User: The target, a TIGR02453 family protein from Lachnospiraceae, presents an exposed strand edge beside helices rich in nonpolar side chains. How can a binder satisfy those backbone hydrogen bonds while covering the greasy surface next door? I have a 79-residue minibinder to start from.

Target: MFKDATTMIRDYIFKNGKEWENIIHEPEFGKYFTVQGTALKNVPAGYEKEHPQGEYLKFKSWYLEYPIRDEELADAGAFVVKAAELFRIMKPFNDYLNKALAGFQMPVR

Starting binder: MILRITYEVDEEDGSTTLYAEPVDEDGEPTVDSKVELTRDKETGELFLSTIIYGRALSIKDAIELLKALLKEWEKVQNE

A model of the two together, with the target as the first chain:
Amino acid sequence: MFKDATTMIRDYIFKNGKEWENIIHEPEFGKYFTVQGTALKNVPAGYEKEHPQGEYLKFKSWYLEYPIRDEELADAGAFVVKAAELFRIMKPFNDYLNKALAGFQMPVR
Amino acid sequence: MILRITYEVDEEDGSTTLYAEPVDEDGEPTVDSKVELTRDKETGELFLSTIIYGRALSIKDAIELLKALLKEWEKVQNE
């Protein structure tokens, strides 16, 4: 519940690493995105950096960014169409995180 | 949808972020997700990103937030 969302995501990646790898390495996804996030400060003298999922297990947040070219903003309507395509490409990643957080209860309403 | 747009400047690196999030009628966020545009001060690069903590925005809602954000972005750029 508190920072438990971060812990829940990390645990889900640990337990479901195959699906994570399939999502982030899918060609259309990888054309636009590399998963970003604030990592724990570690610089543990090389212990975990060789383990692929170990890298993402160090993250404290997991998000996607698209670098926008200046000409893409010249036509805001066209950019909205592009962004809708990007959001559809992001969907498997977002669905994975939603599954990771399935037991998380936000204090809503 | 009721939404709020927030402008921030990072005190350390000078990057500027404009982000949009859904809110209720009292102005409180209704989900823990938002759409952001960030400009890096050093490189001038602009990024579109989404941040998800808890429930992800639907694509329809993300598009609505983005439209509002782009309209506000033009105002901020036209000083």
């Amino acid at each position: 519940m508190f920072k438990d969302a971060t812990t829940m995501i990390r645990d889900y990646i640990f337990k479901n690493g195959k699906e994570w790898e399939n999502i982030i390495h899918e060609p259309e996804f990888g054309k636009y995105f590399t998963v970003q996030g604030t990592a724990l400060k570690n610089v543990p003298a090389g212990y975990e950096k060789e383990h692929p999922q170990g890298e993402y297990l160090k993250f404290k947040s997991w998000y996607l960014e698209y670098p926008i070219r200046d000409e893409e903003l010249a036509d805001a309507g066209a950019f909205v169409v592009k962004a809708a395509e990007l959001f559809r490409i992001m969907k498997p990643f977002n669905d994975y995180l939603n599954k990771a957080l399935a037991g998380f209860q936000m204090p809503v309403r | 949808m009721i939404l709020r747009i927030t402008y921030e400047v990072d005190e350390e690196d000078g990057s500027t972020t404009l982000y949009a999030e859904p809110v209720d009628e009292d102005g409180e966020p209704t989900v823990d997700s938002k759409v952001e545009l960030t400009r890096d001060k050093e490189t001038g690069e602009l990024f579109l990103s989404t941040i998800i903590y808890g429930r992800a925005l639907s694509i329809k809602d993300a598009i609505e937030l983005l439209k509002a954000l782009l309209k506000e972005w033009e105002k901020v750029q036209n000083e």

Reply: The starting design pairs its fourth strand with that edge, binder L46 and L48 making backbone hydrogen bonds to target I68 and Y66. Its first helix lies across target F79, V80, A84 and F87. Every structure and binding effect here is computed, not measured.

User: What happens with I51V, I52T and R55H in the binder?

Reply: The variant ranks about level with the start, which remains the running best. On the strand, position 51 makes no steady contact either way, and T52 only grazes target N94 and N98, where isoleucine rested against N94. Loop position 55 stays at the fringe of N98.

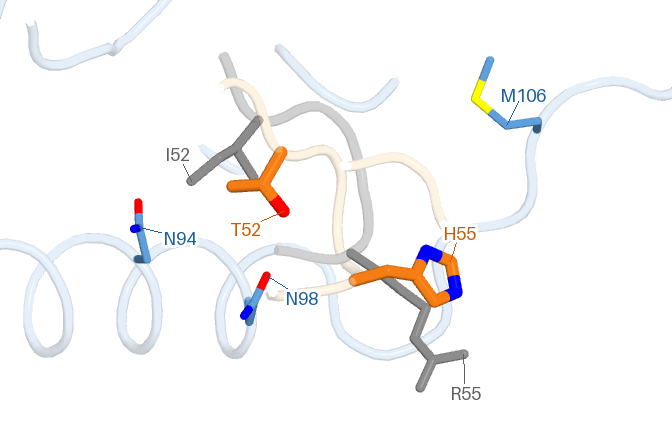
I52T and R55H near target N94, N98 and M106, with old side chains gray, new ones orange and target residues blue. Only one of the repeated predictions is pictured each time, with dashes for its possible hydrogen bonds; the text counts only contacts that most of the models share.

User: And L66M with L70F, in the helix?

Reply: Predicted affinity decreases sharply. Both leucines sat against target F79, with L66 also reaching F87, and the variant cannot be placed reliably on the target. A longer methionine and a bulky ring may overcrowd this patch, though either could be responsible.

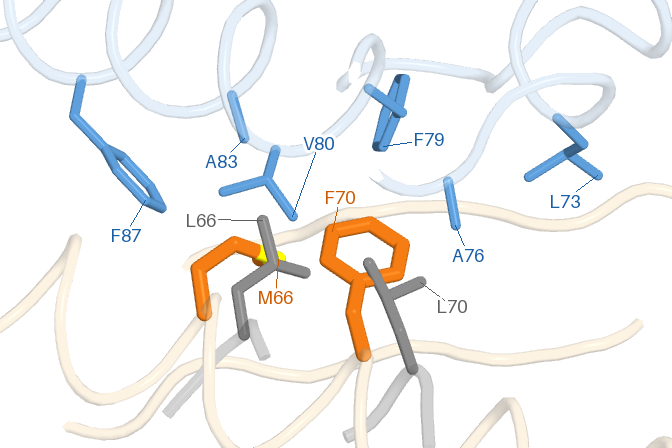
L66M and L70F beside target F79, V80, A83 and F87.

User: What about S49K and I59V?

Reply: Predicted affinity is essentially unchanged, so neither is kept. On the strand, K49 forms a salt bridge with target E65 and touches Y63. In the helix, the shorter V59 holds target F87 but lets go of R88. The changes may offset each other, or both may matter little.

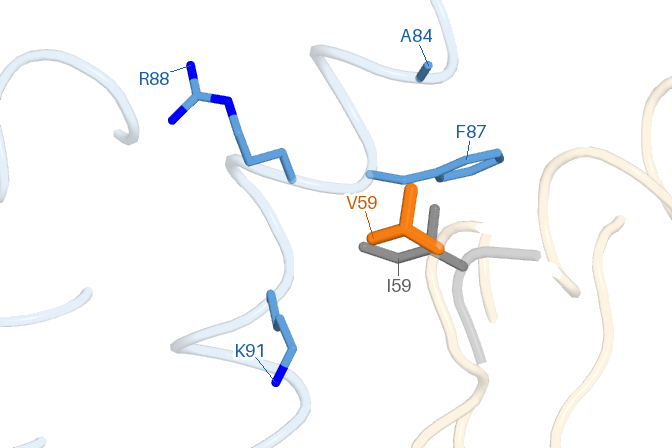
I59V with target A84, F87, R88 and K91.

User: How do the loop mutations D26N, E28Y and V31K fare?

Reply: They leave the ranking about where it was and are not adopted. None of the original residues touches the target steadily. Y28 now reaches target R109, with no evident benefit.

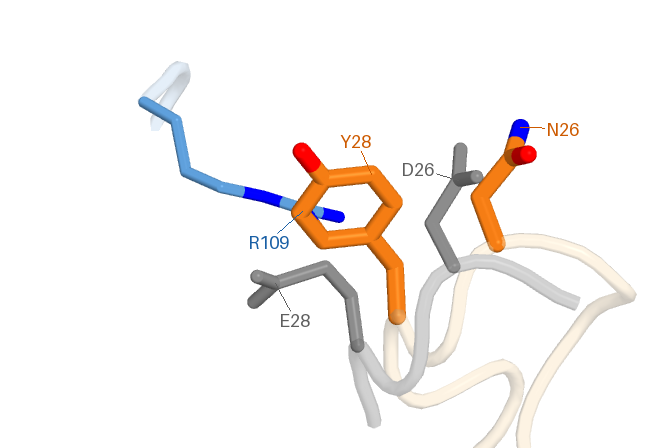
E28Y and D26N, shown with target R109.

User: Suppose the strand takes T50V, I51V and I52T.

Reply: This variant ranks higher and becomes the running best. V50 keeps threonine's contact with target F87 and adds M90, T52 settles against L97 rather than N94, and V51 has no steady partner. Exchanging a hydroxyl for a methyl at 50 plausibly suits its nonpolar neighbours. The other two mutations brought no gain earlier, which points toward T50V, but they were then accompanied by R55H.

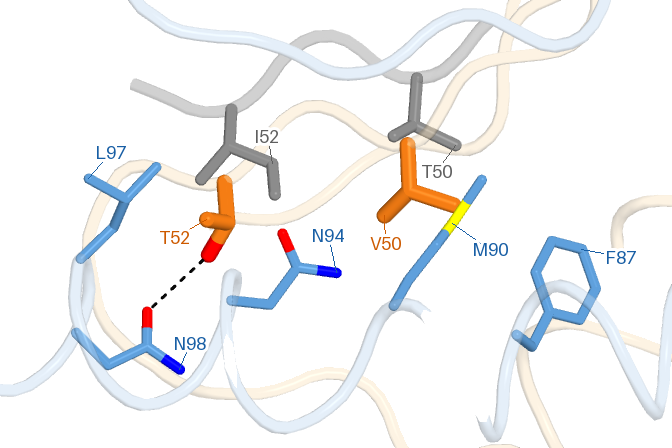
T50V and I52T among target F87, M90, N94 and L97.

User: What do L48A and I59Y do on that background?

Reply: They are predicted to impair binding severely, and no dependable bound arrangement emerges. Binder L48 packed against target I68, F79 and F87, so alanine probably leaves a hollow. Tyrosine may also be too large where I59 met target F87, R88 and K91. The two effects cannot be separated.

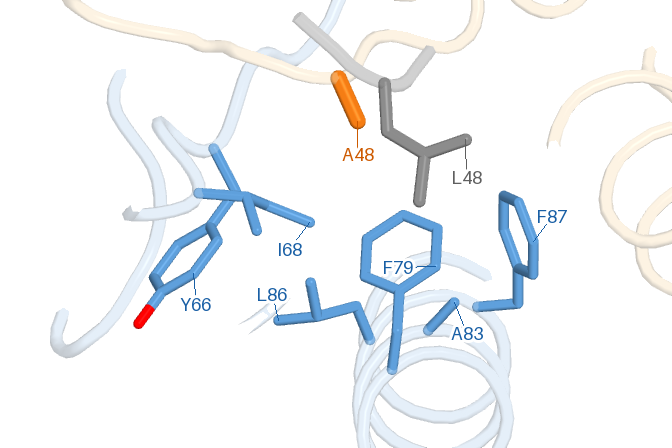
L48A surrounded by target Y66, I68, F79 and F87.

User: And F47Y, V50A and I63L?

Reply: The variant ranks lower than the running best. Y47 keeps target P67 but loses E65, A50 no longer reaches M90, and L63 adds A83 to its contacts with A84 and F87. Binder Y53 picks up target L101, while binder T52 loses L97 and binder L66 loses F87. Thinner packing at 50 is one plausible cause.

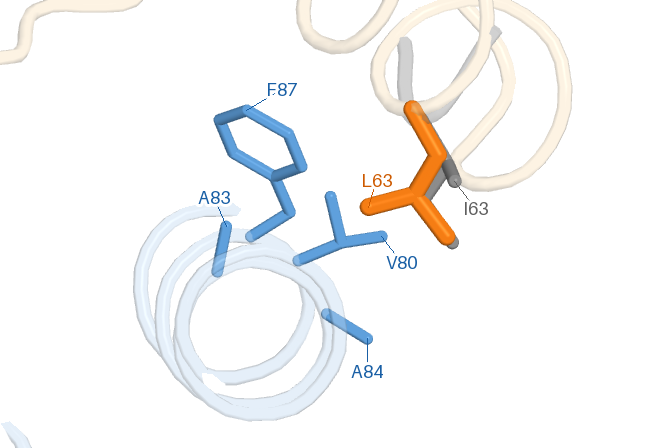
I63L against target V80, A83, A84 and F87.

User: What if D32N, L48A and L70F come together?

Reply: There is a large decrease in predicted affinity, and the binder's placement is uncertain. Loop residue D32 only brushed target M106, and L70 lay lightly against L73, A76, F79 and V80. L48A again removes a well-packed side chain. Both it and L70F have now appeared in two large drops, but neither has appeared alone.

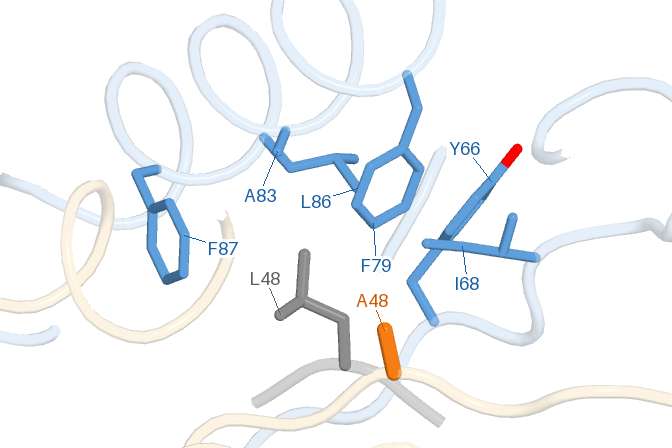
L48A with nearby target I68, F79, A83 and F87.

User: How about A56I with I59L?

Reply: The pair is predicted to impair binding. Loop position 56 just skims target N98 with either side chain. L59 retains target F87 but gives up R88 and K91, and binder T52 slips off L97. Leucine branches farther from the backbone than isoleucine, so its shape may fit less well here.

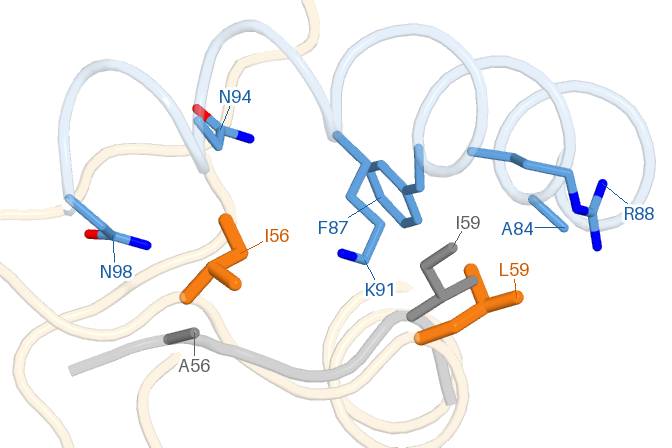
I59L and A56I near target F87, R88, K91 and N98.

User: Where do V50I and L66I land?

Reply: They rank lower, despite several new contacts. I50 keeps target F87 and M90 and gains a backbone hydrogen bond to L64, I66 adds target A83, and binder R39 forms a salt bridge with target D70. However, binder L48 loses F79, T52 loses L97 and I59 loses F87. The reshaped side chains may shift the binder, trading away useful nonpolar packing.

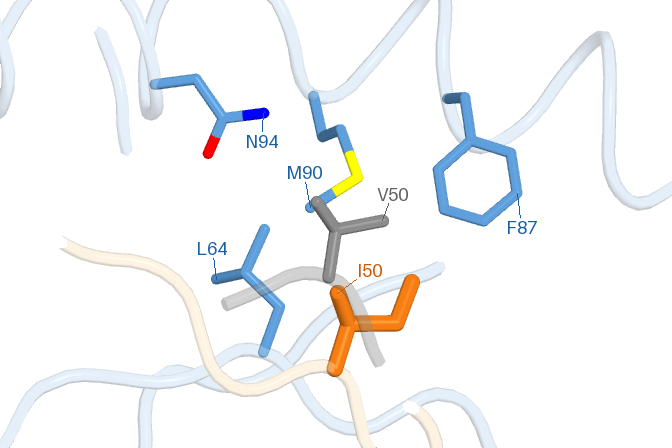
V50I beside target L64, F87, M90 and N94.

User: What about I59V and A62M in the helix?

Reply: Predicted affinity increases, making this the new running best. V59 still meets target F87, R88 and K91, while M62 puts a longer, flexible side chain against F87. Elsewhere, binder S49 hydrogen-bonds to target E65, R55 rests on L101, and the L57 backbone bonds to N94. Methionine may fill space that alanine left open, perhaps helped by the smaller valine, but the gain belongs to the pair.

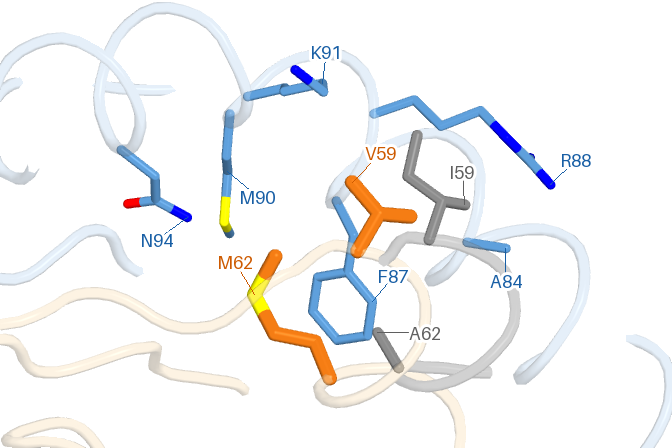
I59V and A62M with target F87, R88, M90 and K91.

User: Now take that design and add E28Y and D32N.

Reply: There is no appreciable change in rank, and the running best stands. Y28 touches target R109, N32 touches M106, and binder R55 gains a hydrogen bond to the backbone of target F104. These peripheral loop contacts seem to add little.

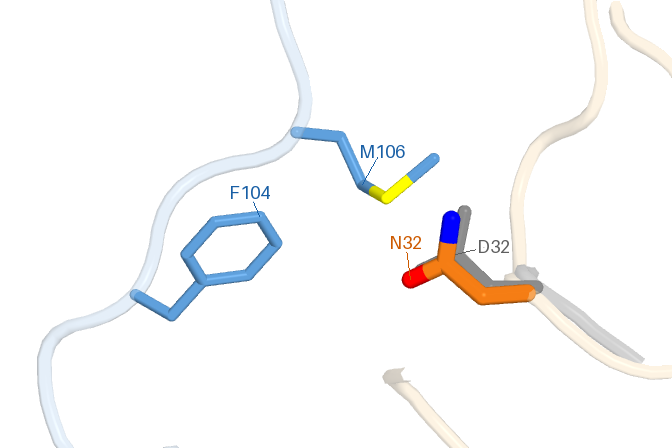
D32N near target F104 and M106.

User: What is the effect of F47L with Y53K?

Reply: Predicted affinity decreases. L47 still lies against target E65 and P67, and K53, in the loop after the strand, still touches S61. The losses are elsewhere: the hydrogen bonds from binder S49 to E65 and L57 to N94, and the packing of R55 on L101. One of the mutations may alter how the strand and loop sit.

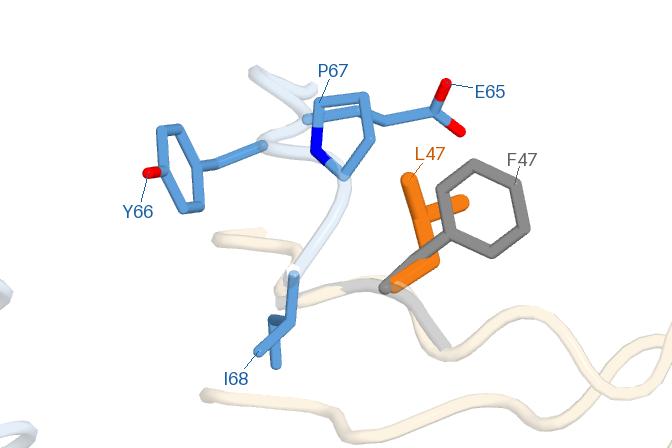
F47L alongside target E65, Y66, P67 and I68.

User: And F47L paired with E28Y instead?

Reply: That ranks about the same as the running best, which stays. L47 preserves the contacts with target E65 and P67, Y28 finds no steady partner, and binder S49 loses its hydrogen bond. This makes Y53K the likelier cause of the previous decrease.

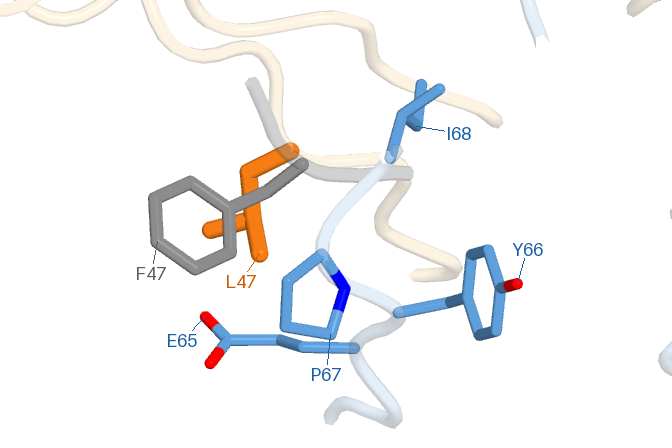
F47L next to target E65 and P67.

User: How does the combination E28Y, Y53K and R55H do?

Reply: It is predicted to impair binding. Y28 reaches target R109 and K53 keeps S61. H55 trades target M106 for F104 and hydrogen-bonds to the L101 backbone, and binder M62 gains M90. Yet binder S49 and L57 lose their hydrogen bonds, and V59 leaves K91. Y53K is common to both recent decreases, so the tyrosine may help hold the loop in shape, although its direct contact does not explain the effect.

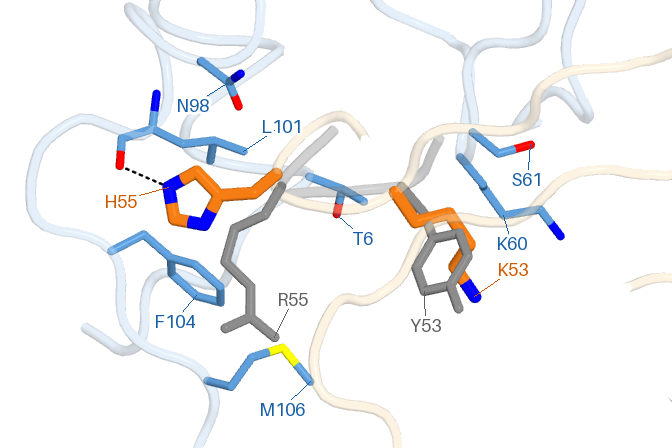
Y53K and R55H with target S61, L101, F104 and M106.

User: What about E42K with F47L?

Reply: Predicted affinity holds roughly steady, and the mutations are not carried forward. Loop position 42 has no steady target contact with either charge. L47 again covers target E65 and P67, and the hydrogen bond from binder S49 disappears without an apparent cost.

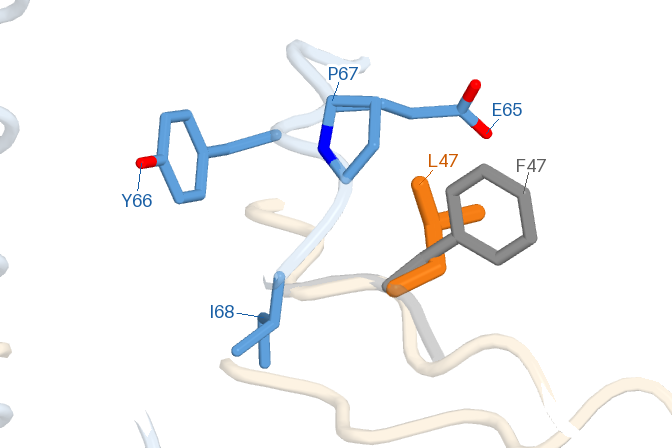
F47L with neighbouring target E65, P67 and I68.

User: Which design is best overall, and what does this target want?

Reply: The best carries T50V, I51V, I52T, I59V and A62M. It ranks far higher than the start, with a confidently predicted interface.

Final binder: MILRITYEVDEEDGSTTLYAEPVDEDGEPTVDSKVELTRDKETGELFLSVVTYGRALSVKDMIELLKALLKEWEKVQNE

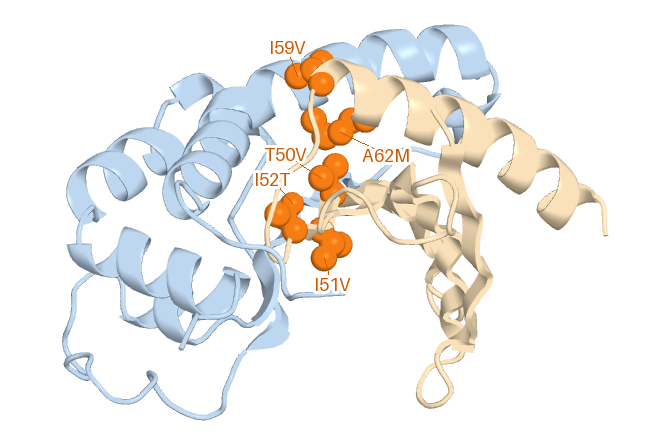
The final complex, with the target pale blue, the binder pale orange and side chains that differ from the start as orange spheres.

The predictions favor a strand paired along the target's edge, with binder L46, L48, V50 and T52 making backbone hydrogen bonds to target I68, Y66, L64 and W62. They also favor closely fitted nonpolar side chains around target F79 and F87: leucine at binder 48, 66 and 70, valine at 50, isoleucine at 63, and valine at 59 together with methionine at 62. In the loop, they favor keeping Y53 and a small A56, whose backbone bonds to target N98. Position 47 appears to accept phenylalanine or leucine.

The changes to avoid, each seen only in combination, are alanine at 48 or 50, isoleucine at 50 or 56, lysine at 53, leucine or tyrosine at 59, and replacements for the leucines at 66 and 70. Extra peripheral contacts and salt bridges bring no clear predicted gain, so the fit of the nonpolar core comes first.